# Nanobody variants against a pyridoxamine 5'-phosphate oxidase domain protein

The starting design is a nanobody (VHH) that sits against strands and neighbouring loops of a pyridoxamine 5'-phosphate oxidase N-terminal domain-containing protein from Microbacteriaceae. All structures here are computed, so every binding effect is a prediction rather than a measurement.

Target sequence: MTTADFSTLATETYVSVTTFRKSGEPVSTPVWVVAEGDRLLVTTAPSSGKVKRVRHTPRVEVTPCDMRGNISDGAVALPATAAIRDDEATLDAMDAALKKKYGAKYTAIRLAQKVRGTAGQSVALEIRL

Starting design: EVQLVESGGGLVQAGGSLRLFCAASGFIGKISRMAWLRQAPGKRREWVALITGFGTAYYAKSVKDRFTISRDNAKNTVSLQMNSLKPEDTAIYFCAKRSRNNGREYDSWGQGTQVTVSS

The two are predicted to dock like this:
């Protein structure tokens, strides 16, 4: 993995994160992504399929994509390792980075979560190339 | 709307090889993910292999190093080369297209082709 690969992913609006079922079957979803130090962070619900799959299979792949998950010609899936973080320091850092990168779009999502009472407890998907 | 038609199934002795084909009608494009699944008698349908639009392939552990999935975008086909076949590979094999909206479910299926491996 090179510094260019990290920088490329960190600047993308969306990346496709591929997680794996126990059978090995890949499941890909487009997500927002932020850089924090030498790691990438993805906000997700603790009950999401991504979290369930990462807990038993920490190997993941990451590829730039559009908001629908479409991969550009020539894009290469980058191997990575994922971990679930729910510690306050990581969540605060991720929140700050998300506000900086996505601004009002992120704030609107947080507000919508509060209004619905769906209590967006979030965890961080920590991705290391 | 994509329609999928499998072919190439048959009877083969253990240790033999077989190549399955899946012809697609309509647009499958470079962004479509295509897969082979199989269903043995009395068992649930299980995933076998998946290939992305750009040629990255994934395999179930039980078939890794024996099966090879490939696609030919110009011909709108997907194939599955099956080597070192075992009686446990006996199943109906289905070609399927991955759902784009969900990323987890298949949204088009072929009718299936029977593969029978005798000992």
């Amino acid at each position: 993995m090179t510094t260019a690969d990290f920088s490329t992913l960190a600047t993308e609006t969306y990346v496709s994160v591929t997680t794996f079922r126990k059978s090995g079957e890949p499941v890909s979803t487009p997500v927002w992504v932020v850089a924090e130090g030498d790691r990438l962070l993805v906000t997700t619900a603790p009950s999401s399929g991504k979290v369930k799959r990462v807990r038993h299979t920490p190997r993941v792949e990451v590829t730039p994509c559009d908001m629908r998950g479409n991969i550009s010609d020539g894009a290469v899936a980058l191997p990575a390792t994922a971990a679930i973080r729910d510690d306050e320091a990581t969540l605060d850092a991720m929140d700050a980075a998300l506000k900086k990168k996505y601004g009002a779009k992120y704030t609107a999502i947080r507000l919508a979560q509060k209004v619905r009472g769906t209590a967006g407890q979030s965890v961080a998907l920590e991705i290391r190339l | 709307e994509v329609q999928l038609v499998e072919s190439g199934g048959g009877l083969v002795q253990a240790g033999g090889s077989l190549r399955l084909f899946c012809a697609a009608s309509g647009f499958i494009g470079k962004i479509s993910r295509m897969a082979w699944l199989r269903q043995a008698p009395g068992k649930r349908r299980e995933w076998v292999a998946l290939i992305t639009g750009f040629g990255t392939a994934y395999y179930a552990k039980s078939v890794k190093d024996r099966f090879t999935i490939s696609r030919d975008n110009a011909k709108n086909t997907v194939s599955l080369q099956m080597n070192s076949l075992k009686p446990e590979d006996t199943a109906i094999y289905f070609c399927a297209k991955r759902s784009r909206n969900n990323g987890r479910e298949y949204d088009s299926w072929g009718q299936g082709t029977q593969v029978t491996v005798s000992s």

Numbering is sequential along each chain and follows no antibody scheme. The binder's framework residue Trp47 lies along target residues Ser23 to Pro26. In CDR2, Leu50 and Tyr58 also meet target Pro26, while Phe54 rests on the target loop from Ile71 to Asp73. In CDR3, Arg98 and Tyr106 engage target Glu25, Arg100 reaches target Asn70, and Arg104 lies against target Val27.

Every replacement is in the binder. Each design is built on the baseline, meaning the best design so far, and compared with it.

1. What does R100K do to predicted affinity? It leaves it about the same. Binder Arg100 hydrogen-bonds to target Asn70 but sits near the similarly charged target Arg68. Lysine makes no lasting contact, and binder Arg104 is no longer close to target Arg53. Reduced repulsion may offset the lost bond. The baseline stays.

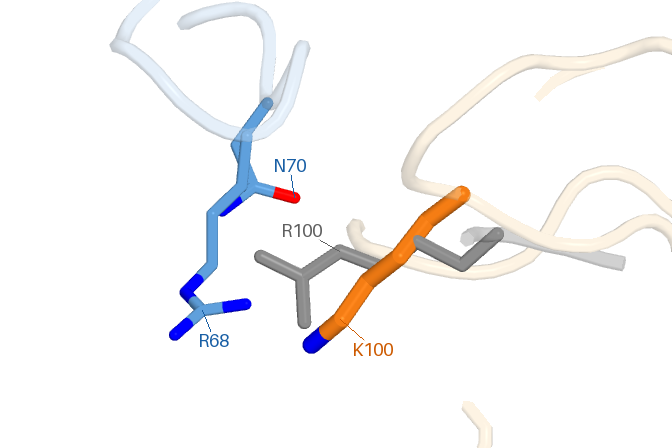
R100K near target Arg68 and Asn70, with the old side chain gray, the new one orange and target residues blue. Dashes in these pictures mark polar contacts in a single prediction; the text goes by what most predictions agree on, which may be fewer bonds.

2. Does L50R+R98Y+R104D hurt modelled binding? No, it is essentially unchanged. The binder's Arg50 supplies the hydrogen bond to the target's Pro26 backbone that Arg98 gives up, while Tyr98 only grazes target Glu25, losing a salt bridge. Binder Asp104 still meets target Val27 but loses a backbone hydrogen bond to target Arg21. The pose shifts, bringing binder Lys61 against target Lys22 and Ser23 and breaking binder Tyr106's bond to target Glu25. New contacts and less repulsion from target Arg21 and Arg53 may balance the losses. Nothing is carried forward.

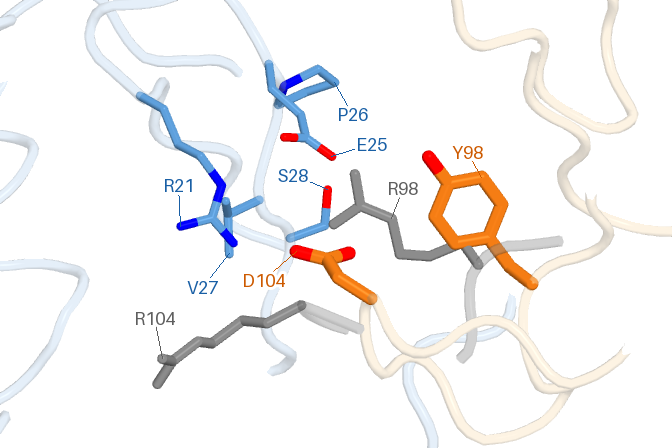
R98Y+R104D beside target Arg21 and Glu25 to Ser28.

3. Is F54Y+Y58R+R104D predicted to improve on the baseline? No, it is a large step backward and is dropped. The replacements alter the binder's partners for three target patches: Ile71 to Asp73, Phe20 with Pro26 and Glu61, and Arg21 with Val27. The variant cannot be placed reliably, and no single replacement can be blamed.

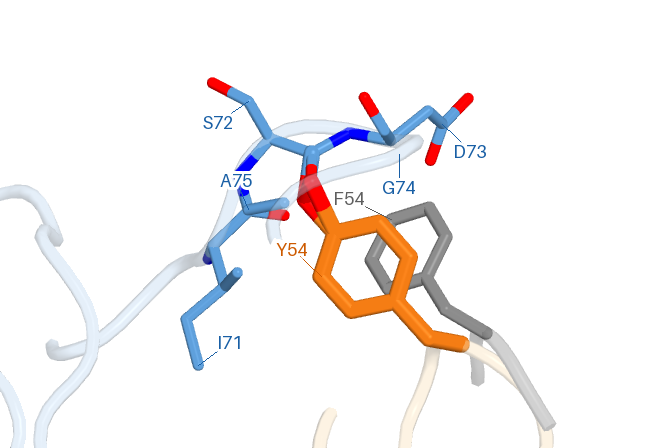
F54Y beside target residues Ile71 to Ala75.

4. Is Y58K a predicted gain, loss or neutral change? A large loss, so tyrosine stays. Binder Tyr58 lays its ring against target Phe20 and Pro26 and hydrogen-bonds to target Glu61. With lysine, no dependable complex emerges. Lysine could in principle pair with the glutamate, but a flexible chain probably cannot stand in for the ring.

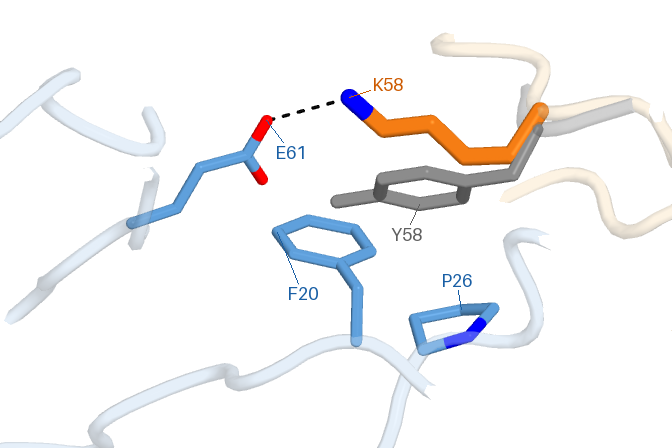
Y58K with target Phe20, Pro26 and Glu61.

5. What is the expected effect of I31Y? It is expected to enhance binding. In the binder's CDR1, Ile31 only brushes target Asn70, whereas tyrosine rests against it. The longer, flatter side chain plausibly closes a gap beside this loop. This design becomes the baseline.

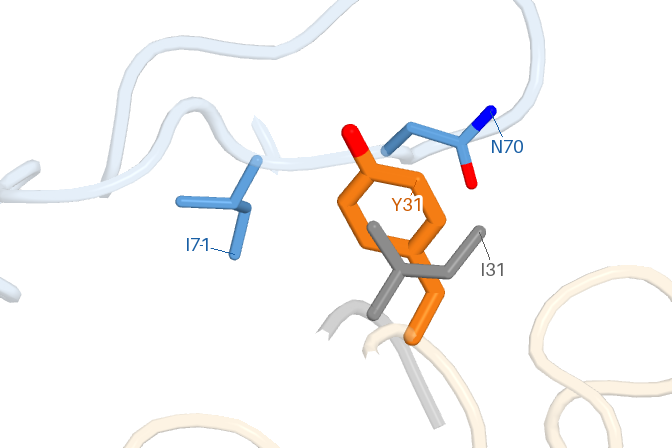
I31Y near target Asn70 and Ile71.

6. What does Y31V+R33W+R98W do to predicted affinity? It reduces it sharply, and the baseline stands. The binder gives up Tyr31's ring against target Asn70, Arg33's hydrogen bond to target Ser28 and Arg98's salt bridge to target Glu25. Two bulky tryptophans may fit this polar surface poorly, but there is no trustworthy pose to check.

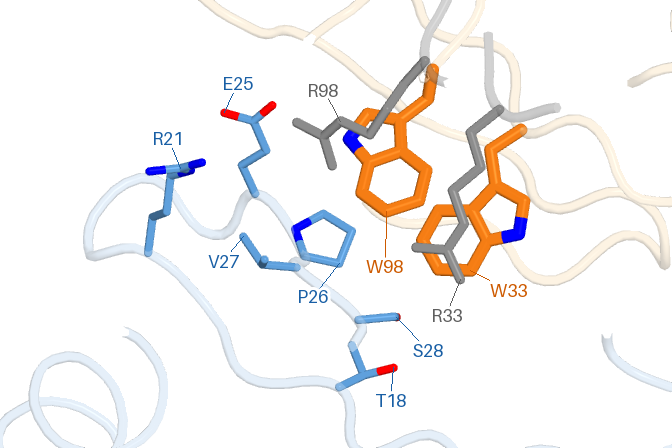
R33W+R98W near target Thr18, Arg21 and Glu25 to Ser28.

7. Does R100I hurt predicted binding? Yes, so arginine stays. In this baseline, binder Arg100 hydrogen-bonds to the backbone of target Gly69 and leans on target Asn70. Isoleucine only rests against that glycine. Since lysine is tolerated in the starting design without lasting contacts, the position may simply prefer a long, charged side chain to a branched, hydrophobic one.

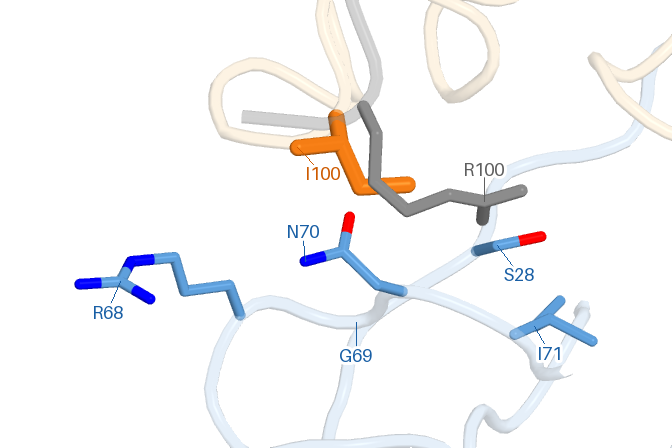
R100I with target Ser28 and Arg68 to Ile71.

8. Is Y58K+R98I+R104E predicted to be an improvement? No, it falls far behind and is set aside. Its placement is too uncertain to show what becomes of the two binder arginines' contacts with target Arg21 and Glu25 to Val27. Y58K is very damaging alone and could account for the result, so little can be inferred about the other replacements.

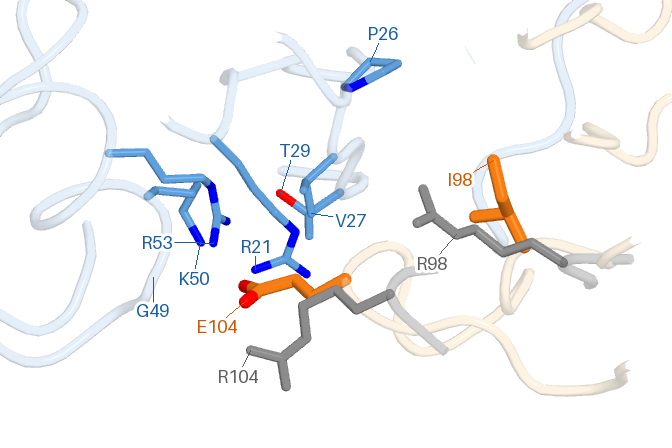
R98I+R104E near target Arg21, Pro26, Val27 and Arg53.

9. Is L50I+Y58G+R100H a gain, a loss or neutral for modelled binding? A large loss, leaving the baseline in place. Binder Leu50 and Tyr58 both cover target Pro26, and binder Arg100 meets target Gly69 and Asn70. The variant has no convincing bound arrangement. Removing the ring at binder position 58 is a likely cause, though this design does not isolate it.

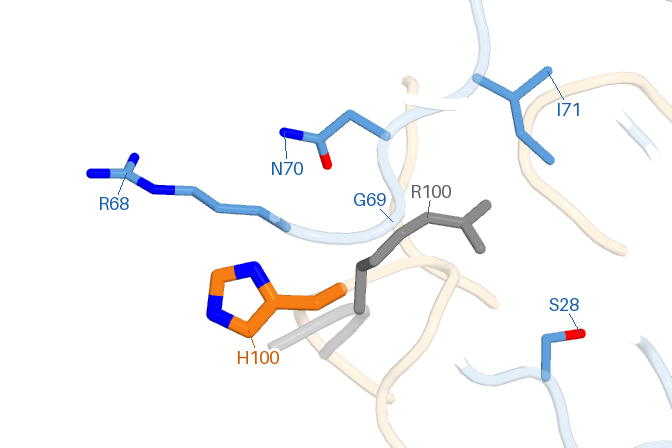
R100H, laid onto the baseline's pose, near target Ser28 and Arg68 to Ile71.

10. What effect is Y58F expected to have? It should greatly diminish binding, and it is not kept. Phenylalanine retains a ring that could cover target Phe20 and Pro26 but lacks the hydroxyl that bonds to target Glu61. The binder no longer docks reliably, which suggests that a ring alone is insufficient.

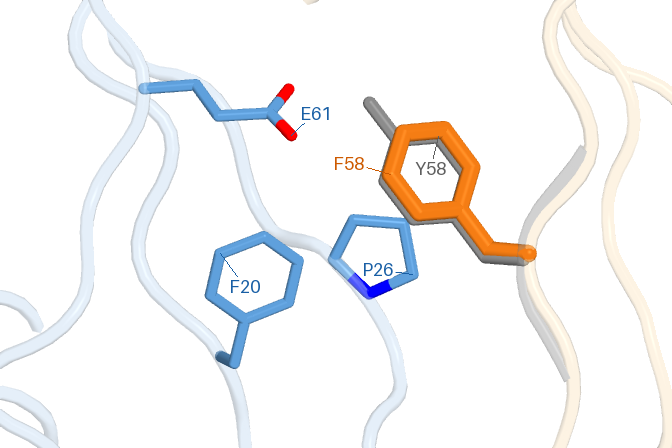
Y58F with target Phe20, Pro26 and Glu61.

11. What does A57T do to computed affinity? It leaves it essentially alone. Although this CDR2 position adjoins binder Tyr58, neither alanine nor threonine makes a persistent target contact, which fits the lack of effect. The baseline keeps alanine.

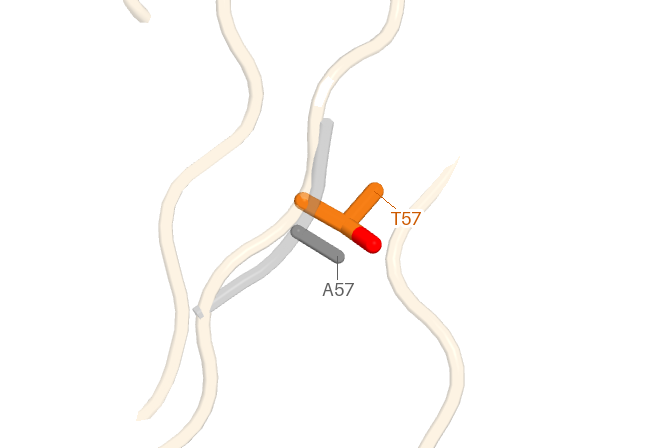
A57T, with no target residue close enough to draw.

12. Does T56R hurt predicted binding? No, it helps. Binder Thr56, in CDR2, has no lasting contact with the target, whereas arginine forms a salt bridge with target Glu61. Its length and positive charge appear to give that glutamate another partner alongside binder Tyr58. T56R joins I31Y in the baseline.

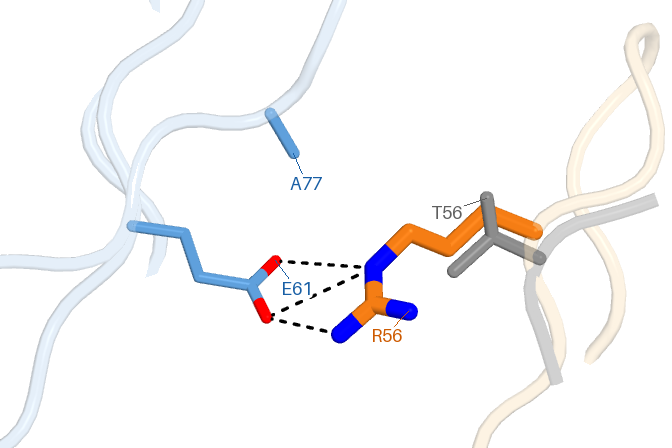
T56R near target Glu61 and Ala77.

13. Is F54V+R98H+R104Q predicted to improve on the baseline? Yes, and all three replacements are carried forward. Binder Phe54 touches target Asp73, while valine meets the hydrophobic target Ile71 instead. Binder His98 only skims target Glu25, giving up arginine's salt bridge and its bond to the target's Pro26 backbone. Binder Gln104 stays against target Val27 but loses the backbone bond to target Arg21. Less positive charge near target Arg21 and Arg53 may outweigh these losses, though no replacement can be credited alone.

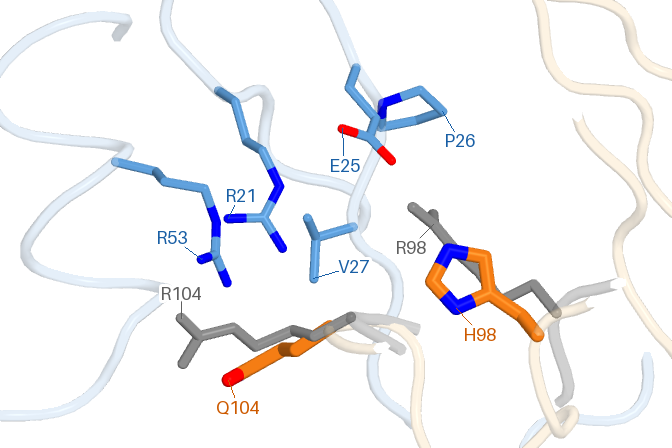
R98H+R104Q with target Arg21, Glu25 to Val27 and Arg53.

14. Is K30G+V54F+Q104D a predicted gain, loss or neutral change? A loss, so the baseline holds. Binder Phe54 extends valine's contact with target Ile71 to Ser72 and Asp73. Binder Asp104 keeps target Val27 and adds a backbone hydrogen bond to target Arg21. Position 30, in CDR1, has no stable contact before or after. These contacts do not explain the decline.

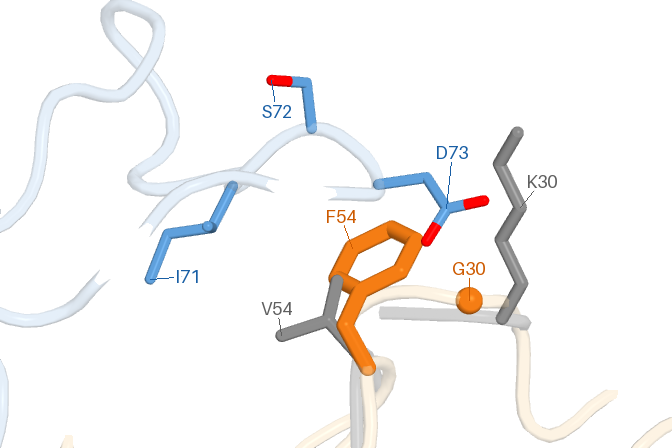
K30G+V54F, shown with target Ile71, Ser72 and Asp73.

15. What is the expected effect of Y31Q+Y58K+Q104Y? Much weaker binding, and the design is dropped. It removes the binder rings that meet target Asn70 and Phe20 and enlarges the residue beside target Val27. No credible pose remains, and Y58K may again be enough to explain the result.

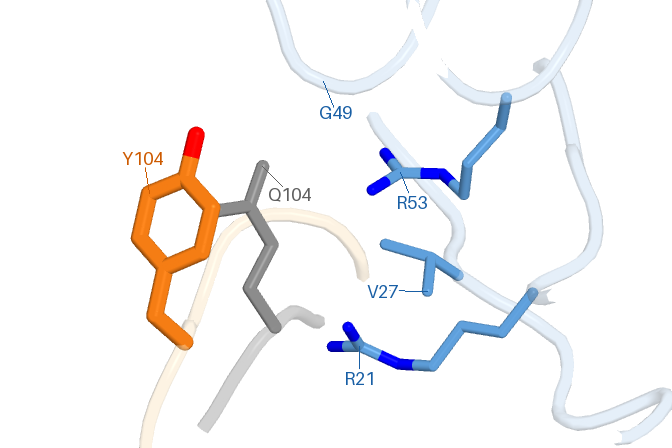
Q104Y, laid onto the baseline's pose, near target Arg21, Val27, Gly49 and Arg53.

16. What does Y58L do to predicted affinity? It reduces it greatly, so tyrosine stays. Leucine still touches target Pro26 but loses target Phe20 and Glu61, including the hydrogen bond. Binder Val54 also parts from target Ile71, suggesting that Tyr58 helps seat the rest of CDR2.

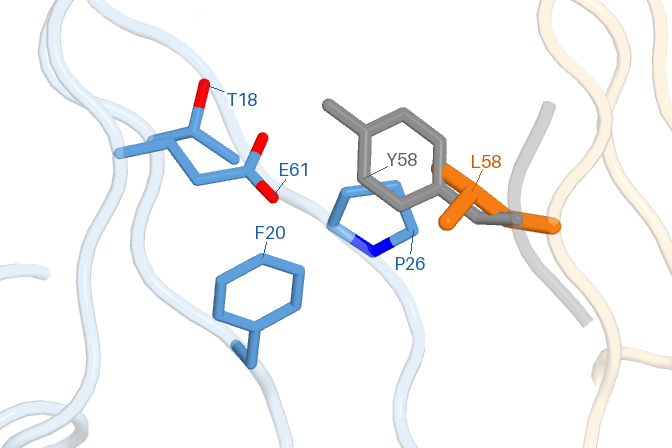
Y58L with target Thr18, Phe20, Pro26 and Glu61.

17. Does Y31L+Y58L+G103N hurt modelled binding? Yes, severely, and it is not kept. Binder Leu31 preserves contact with target Asn70. In CDR3, Gly103 brushes target Pro26 to Ser28, and asparagine grazes only the serine. Binder Leu58 again retains just target Pro26, and binder Val54 again leaves target Ile71. The resemblance to Y58L alone points to that replacement as the likely main cause.

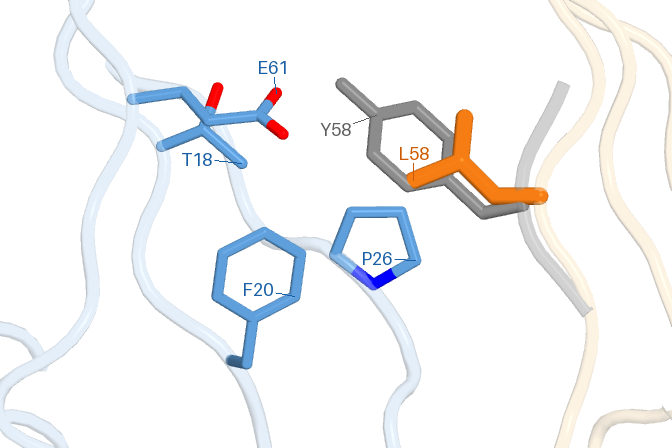
Y58L within the triple replacement, near target Thr18, Phe20, Pro26 and Glu61.

The best design overall is design 13, which carries I31Y+F54V+T56R+R98H+R104Q. It is predicted to bind far better than the start, and its interface is modelled with confidence.

Final sequence: EVQLVESGGGLVQAGGSLRLFCAASGFIGKYSRMAWLRQAPGKRREWVALITGVGRAYYAKSVKDRFTISRDNAKNTVSLQMNSLKPEDTAIYFCAKHSRNNGQEYDSWGQGTQVTVSS

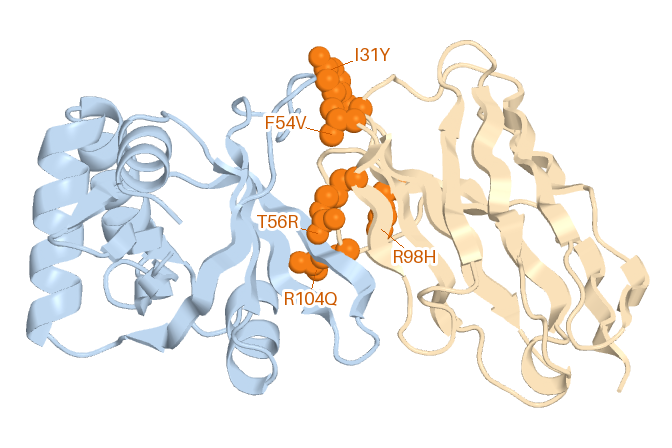
The final complex, with the target pale blue, the binder pale orange and side chains that differ from the start as orange spheres.

Above all, the predictions favor tyrosine at binder position 58, with its ring against target Phe20 and Pro26 and its hydroxyl bonded to target Glu61. They also favor an arginine at 56 to pair with that glutamate and a tyrosine at 31 against target Asn70. At 100, a long, positive side chain seems to suit the target's Asn70 loop. Binder Trp47 and Leu50 cover target Pro26, binder Asn101 meets target Arg68, and binder Tyr106 bonds to target Glu25, though none of these is tested alone.

Binder Val54, His98 and Gln104 are favored as a set, placing a small hydrophobic group on target Ile71 and less positive charge near target Arg21 and Arg53. The predictions argue against replacing binder Tyr58, even with phenylalanine, against isoleucine at 100, and against the combinations Y31V+R33W+R98W and K30G+V54F+Q104D.